# Side-chain edits in a minibinder against rice GSTU1

A loop tryptophan, flanked by phenylalanine and valine, is the most distinctive residue of this site on the N-terminal domain of the probable glutathione S-transferase GSTU1 from Oryza sativa subsp. indica.

Target sequence: KELVLLDFWVSPFGQRCRIAMAEKGLEFEYREEDLGNKSDLLLRSNPVHRKIPVLLHAGRPVSESLVILQYLDDAFPGTP

Starting 85-residue minibinder: QRITFPFAHRKGGSKEIVGYENVVVESDDPIIIIEAYIRGVENSDYFSDRDRRRALRYLRSLLNRLKNDPNDPEALSLFEDIFQN

The two are predicted to dock like this:
Amino acid sequence: KELVLLDFWVSPFGQRCRIAMAEKGLEFEYREEDLGNKSDLLLRSNPVHRKIPVLLHAGRPVSESLVILQYLDDAFPGTP
Amino acid sequence: QRITFPFAHRKGGSKEIVGYENVVVESDDPIIIIEAYIRGVENSDYFSDRDRRRALRYLRSLLNRLKNDPNDPEALSLFEDIFQN
């Protein structure tokens, strides 16, 4: 609920984010995107690139997989 | 371009991640990039057999589309969504 990940399951970059969240013990809502019919939420959350993965933290979007990883380390410090 | 695919490494039969293996591809050719990722998925112990089969089916379908028409705009858009973020 507080954390939502907009993702596509085959994506290696989405996988990177999912693994990081699981390693930190973070609960999140997973939202699978249809890359042929991207949701309004995805398009609003990443209007510049319109791509997954996108992390929503309390509704605030963070896009690009390496940026998301840095954000998770900063916001939820713990054992990597 | 240079792309690194991080594959999580699990101890056999375990959910515990014990490390990552990086597969590096330097190419601008979507066919070469997709083929490299397919090989990684085939050899990775991260995926269950079912998930591996699902992923390979999707990736091979995309690969075949691009082999048949390298300028297929939908296939190129899907490629970019998956491999360029």

All structures and changes in binding described here are computed predictions, not measurements.

In the starting design, the binder's second helix lies against target Phe8, Trp9 and Val10, and its third helix reaches target Phe8, Leu35 and Lys38. Its first strand meets target Pro12 and Arg16. Each candidate edits the best binder so far, called the baseline, and is compared with it.

1. Phe47Tyr adds a hydroxyl to a binder loop residue that only grazes target Gln15. The edit is predicted to be harmless, and the baseline stays. The tyrosine hydrogen-bonds to target Gln15 and rests against target Trp9, but binder Arg54 leaves that tryptophan, so gains and losses may cancel.

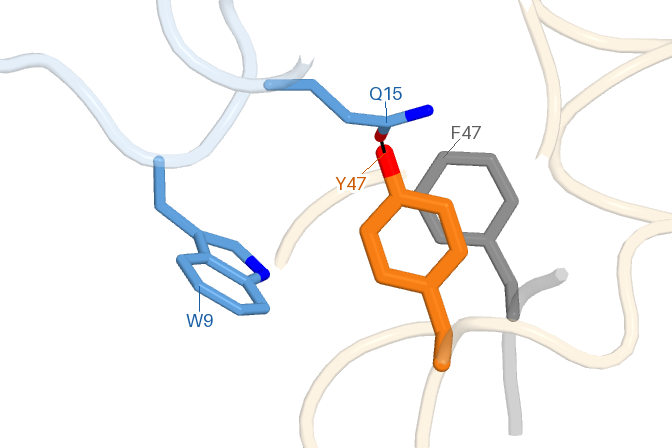
Phe47Tyr with target Trp9 and Gln15, showing the old side chain in gray, the new one in orange and target residues in blue. Dashes in these pictures mark polar contacts in a single prediction; the text follows the consensus of the predictions, so the two can differ.

2. Asp51Thr replaces a second-helix aspartate that lies against target Trp9. The modelled interface is about as good as before, and the edit is not kept. Threonine touches the same ring, which suggests that this contact does not need a negative charge.

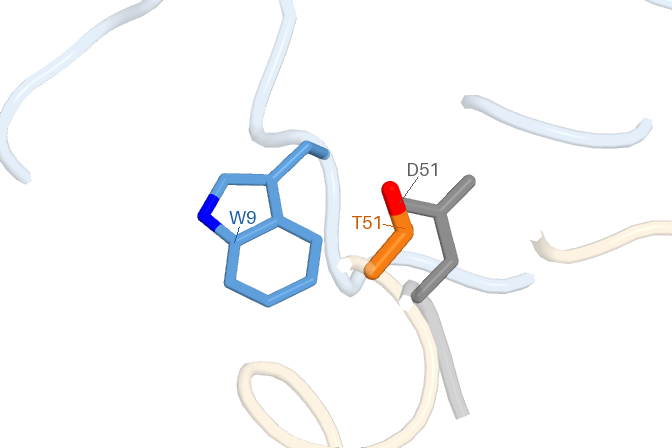
Asp51Thr beside target Trp9.

3. Gln84Gly/Asn85Gln alters the binder's tail, where the Gln84 backbone hydrogen-bonds to target Lys51 and Asn85 bonds to target Ile52 and Ser65. The calculation slightly favors the pair, which becomes the baseline. Those hydrogen bonds disappear, but Gln85 settles against target Phe13 and binder Glu80 forms a salt bridge with target Lys51. A longer terminal side chain or a more flexible backbone may allow this rearrangement.

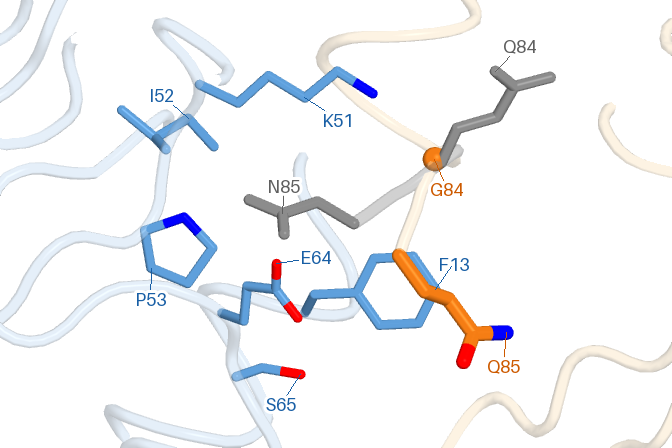
Gln84Gly/Asn85Gln among target Phe13, Lys51, Ile52, Pro53, Glu64 and Ser65.

4. Gly84Gln restores glutamine where glycine lightly brushes target Phe13 and Lys51. The calculation has no real preference, so glycine stays. Glutamine makes equally faint contact, while binder Gln85 gains a hydrogen bond to the target Ser65 backbone and the salt bridge to target Lys51 is lost. Neither the glycine nor that bridge therefore seems essential to the preceding slight gain.

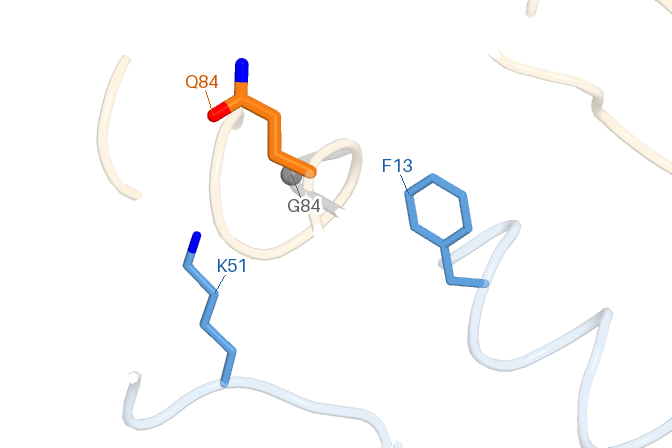
Gly84Gln near target Phe13 and Lys51.

5. Asp51Glu lengthens the acidic side chain that touches target Trp9. Predicted stability is essentially unchanged, and the baseline stands. Glutamate only skims the ring, while binder Arg54 and Ala55 come against it and a few contacts elsewhere lapse. Contacts appear to be redistributed without net benefit.

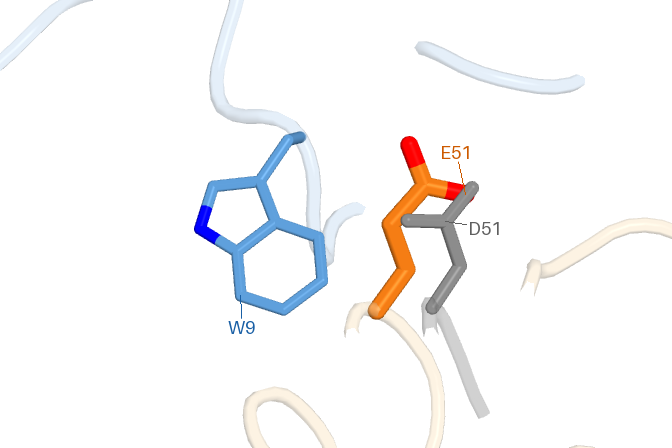
Asp51Glu next to target Trp9.

6. Ile3Phe/Leu78Ile/Ile82Asn changes three nonpolar binder residues: Ile3 touches target Phe13, Leu78 touches target Leu35, and Ile82 touches target Phe8 and Leu35. The candidate is predicted to destabilize the complex and is dropped. Phe3 preserves its contact, but Ile78 has no stable partner and Asn82 makes only glancing contacts. A polar amide plausibly suits this greasy patch poorly, although the edits are not separated.

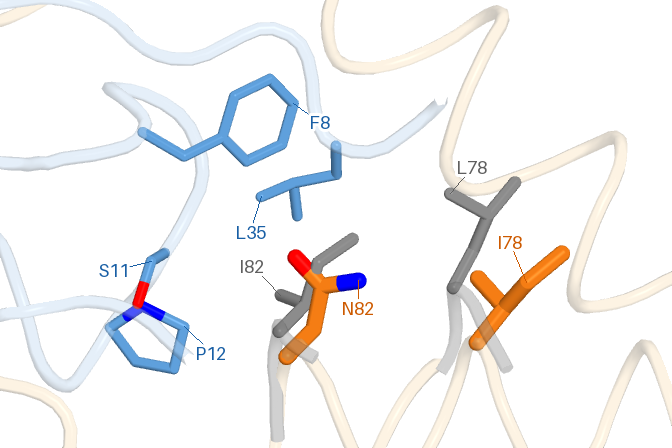
Leu78Ile/Ile82Asn with target Phe8, Ser11, Pro12 and Leu35.

7. Phe83Val/Gly84Trp shrinks a residue resting on target Pro12 and enlarges one that grazes target Phe13 and Lys51. The combination is predicted to be neutral and is not carried forward. Trp84 spreads across target His49, Lys51, Ile52 and Glu64, whereas Val83 gives up the proline and the first strand's contacts shift. The added surface may merely repay what is lost.

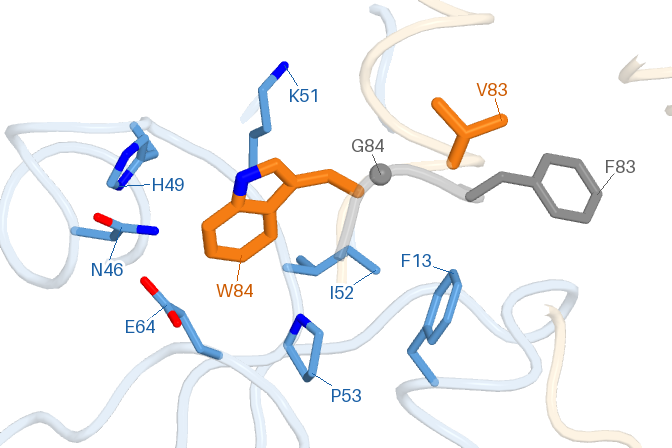
Phe83Val/Gly84Trp with target residues including Phe13, His49, Lys51, Ile52 and Glu64.

8. Thr4Val edits a first-strand residue whose backbone hydrogen-bonds to target Arg16. The modelled interface neither improves nor deteriorates appreciably, leaving the baseline in place. Valine retains the bond, probably because it has a similar branched shape and the bond does not involve the side chain.

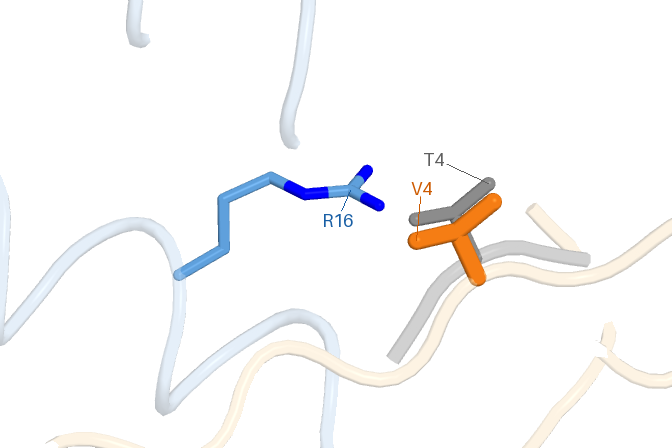
Thr4Val alongside target Arg16.

9. Thr4Trp/Asp51Trp/Leu78Lys replaces residues that contact target Arg16, Trp9 and Leu35, respectively. Together the edits are predicted to be harmless but not helpful, and none is kept. The backbone bond at position 4 survives, Trp51 covers target Trp9 and Val10, and Lys78 finds no lasting contact. Either the added packing offsets the loss of the leucine, or these positions are simply tolerant.

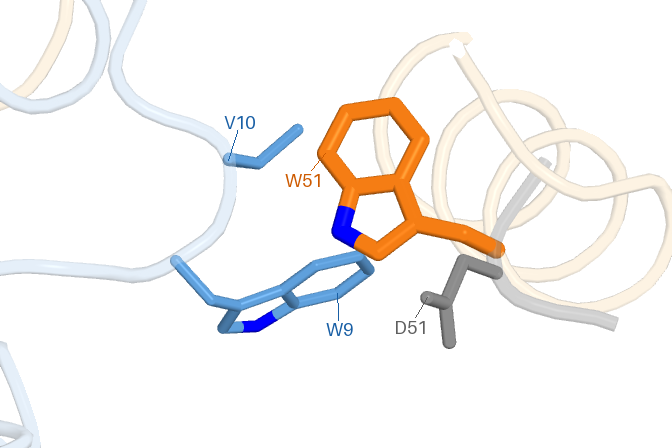
Asp51Trp with target Trp9 and Val10.

10. Pro6Leu/Asp51Glu changes a proline whose backbone bonds to target Gln15, along with the aspartate on target Trp9. The calculation places this candidate about level with the baseline, which is retained. Leu6 keeps the bond and reaches target Ile19, while Glu51 again scarcely meets the tryptophan. As at position 4, a backbone interaction appears to tolerate a new side chain.

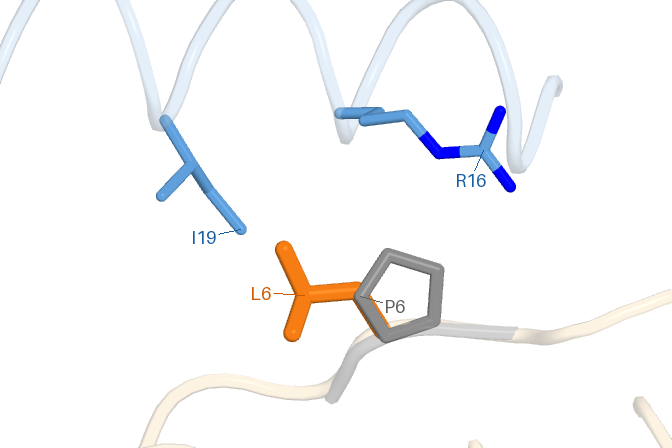
Pro6Leu near target Arg16 and Ile19.

11. Ile3Trp/Ile82Phe/Gln85Leu replaces the two binder residues on target Phe13, as well as Ile82, which meets target Phe8 and Leu35. The calculation disfavors the candidate, and it is discarded. The binder cannot be placed reliably, so no new contacts can be described. Crowding by the larger rings is one possible cause, but no single edit can be blamed.

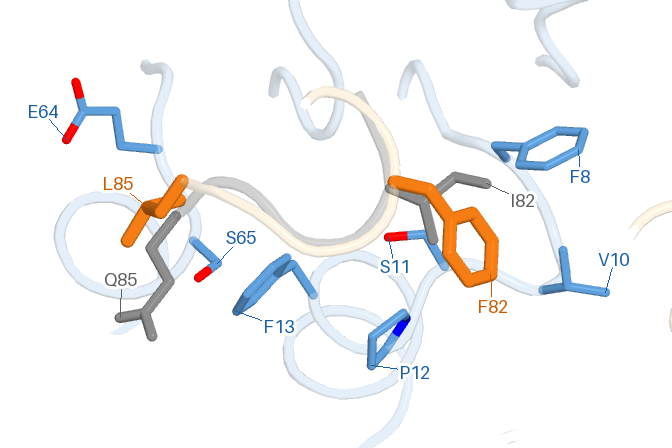
Ile82Phe/Gln85Leu with target residues including Phe8, Val10, Pro12, Phe13 and Ser65.

12. Ala8Tyr/Tyr37Thr/Ile82Tyr edits three parts of the binder. Ala8 grazes target Gln15 and Ile19, Tyr37 lies against target Val10 and Pro12 and hydrogen-bonds to the Val10 backbone, and Ile82 touches target Phe8 and Leu35. The modelled interface deteriorates severely, and the edits are rejected. No dependable arrangement of the complex emerges. Threonine is probably too short to replace the tyrosine's bond and packing, and either new ring could add crowding.

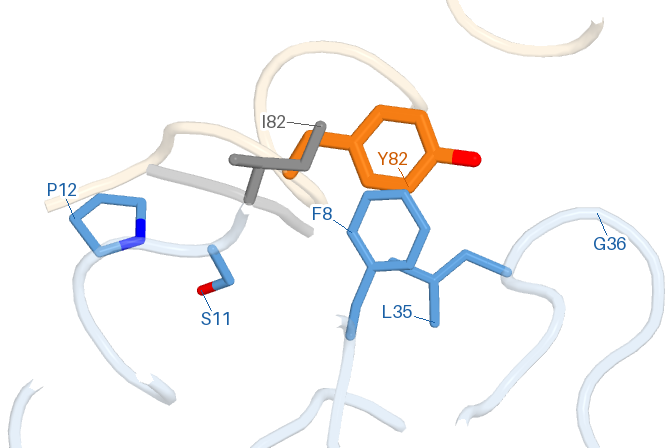
Ile82Tyr with target Phe8, Ser11, Pro12, Leu35 and Gly36.

13. Ala55Leu enlarges a second-helix residue that only just reaches target Trp9 and Val10. This edit is predicted to stabilize the complex and enters the baseline. Leucine sits against both residues, binder Arg54 and Tyr58 take over from Phe47 and Asp51 on the tryptophan, and binder Ile82 trades target Leu35 for Val10. The larger aliphatic side chain likely fills space that alanine leaves open beside the nonpolar loop.

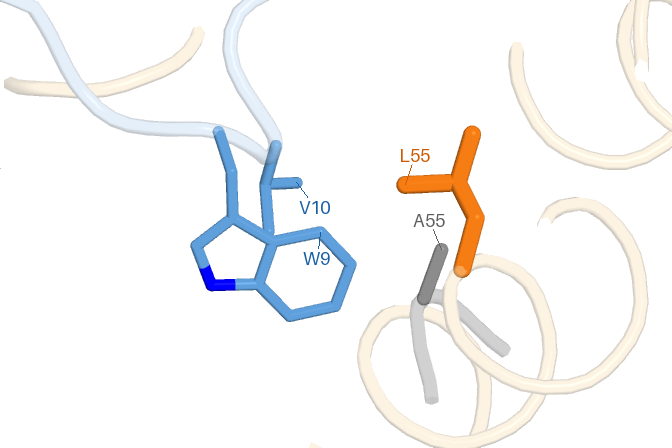
Ala55Leu beside target Trp9 and Val10.

14. Gly12Lys/Glu21Asn/Asp51Glu changes residues in a binder loop, the second strand and the second helix, none now in steady contact with the target. The set is predicted to be helpful, and all three edits are carried forward. The new residues make no steady contact either, so contacts do not explain the gain. Altered overall charge or local conformational preferences might contribute.

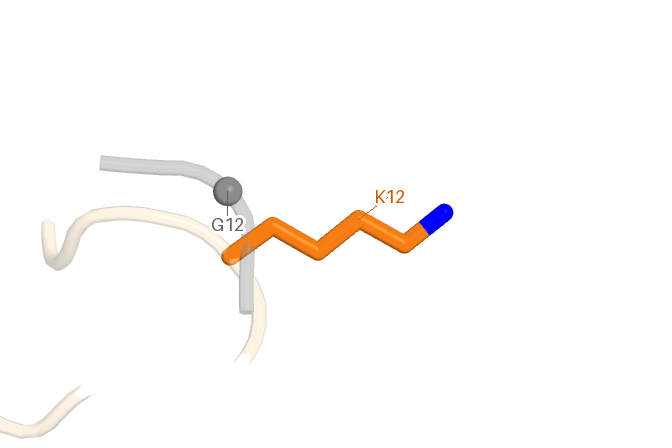
Gly12Lys, with no target residue close enough to be drawn.

15. Lys12Gly/Asn21Glu/Leu55Lys reverts two noncontacting residues and replaces the leucine on target Trp9 and Val10. The candidate is slightly disfavored by the calculation and is set aside. Lys55 lies along target Trp9 and hydrogen-bonds to its backbone, but both it and binder Ile82 lose target Val10. The bond may not make up for the lost nonpolar packing, though the reversions could also account for the decline.

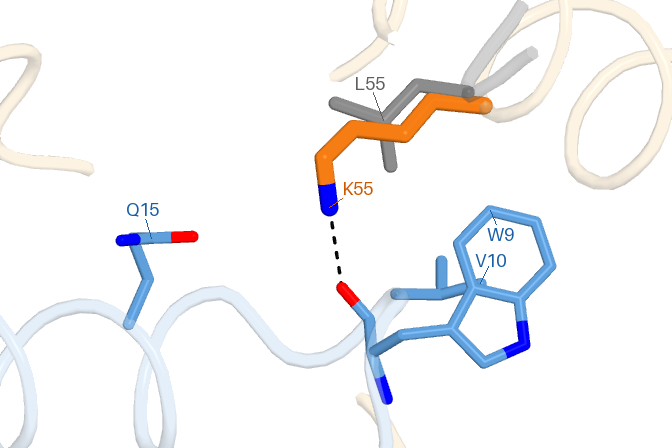
Leu55Lys with target Trp9, Val10 and Gln15.

16. Val41Thr/Glu74Ser edits the first and third helices at positions with no persistent target contact. The modelled interface probably deteriorates, and the baseline is kept. Neither new residue engages the target, while binder Leu59 loses target Val10 and contacts appear at target Gln15 and Ile19. Threonine and serine are modest helix formers and may support the fold less well, but the contacts give no clear explanation.

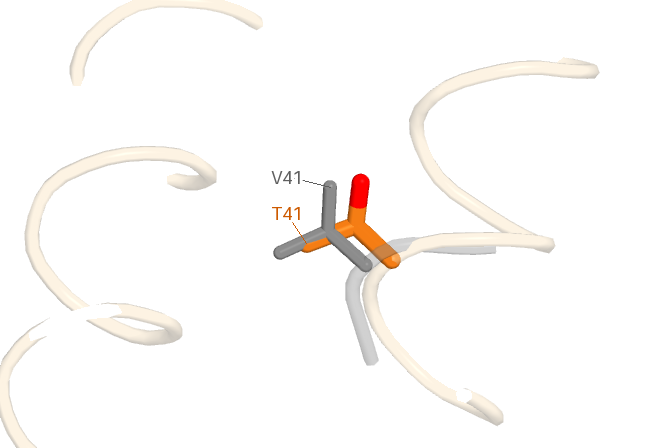
Val41Thr, with no target residue near enough to show.

The best design is candidate 14, which carries Gly12Lys/Glu21Asn/Asp51Glu/Ala55Leu/Gln84Gly/Asn85Gln. The calculation strongly favors it over the starting design, and its interface is predicted with moderate confidence.

Final sequence: QRITFPFAHRKKGSKEIVGYNNVVVESDDPIIIIEAYIRGVENSDYFSDRERRRLLRYLRSLLNRLKNDPNDPEALSLFEDIFGQ

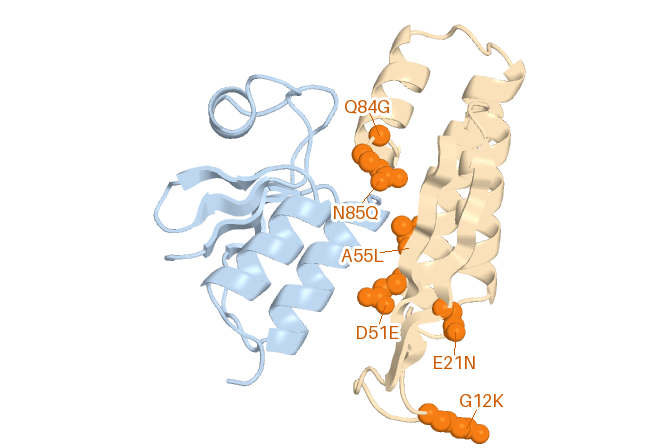
The whole final complex, with the target in pale blue, the binder in pale orange and side chains that differ from the start as orange spheres.

The predictions favor a binder that covers target Phe8, Trp9 and Val10 with closely fitting nonpolar groups, supplied here by binder Leu55, Tyr58, Leu59 and Ile82, with Arg54 also against the tryptophan. Leucine in place of alanine at position 55 is the only edit predicted to help when made alone. Binder Tyr37 adds a ring against target Pro12 and a hydrogen bond to the target Val10 backbone.

Around this core, the favored model places binder Ile3 and Gln85 on target Phe13, binder Phe5 on target Pro12, and binder Tyr20 and Tyr46 on target Ile19. Acidic binder residues Glu80 and Asp81 pair with target Lys51 and Lys38, although the first bridge seems dispensable. Binder positions 4 and 51 accept varied side chains, and the edits at 12, 21 and 51 are favored as a set.

The predictions argue against polar or aromatic replacements for binder Ile82, against shortening Tyr37 and, more weakly, against lysine at position 55 or the Val41Thr/Glu74Ser pair. Each of these cautions rests on candidates with several edits. Extra contacts from bulky residues at binder positions 47, 51 and 84 bring no predicted gain in the candidates that carry them.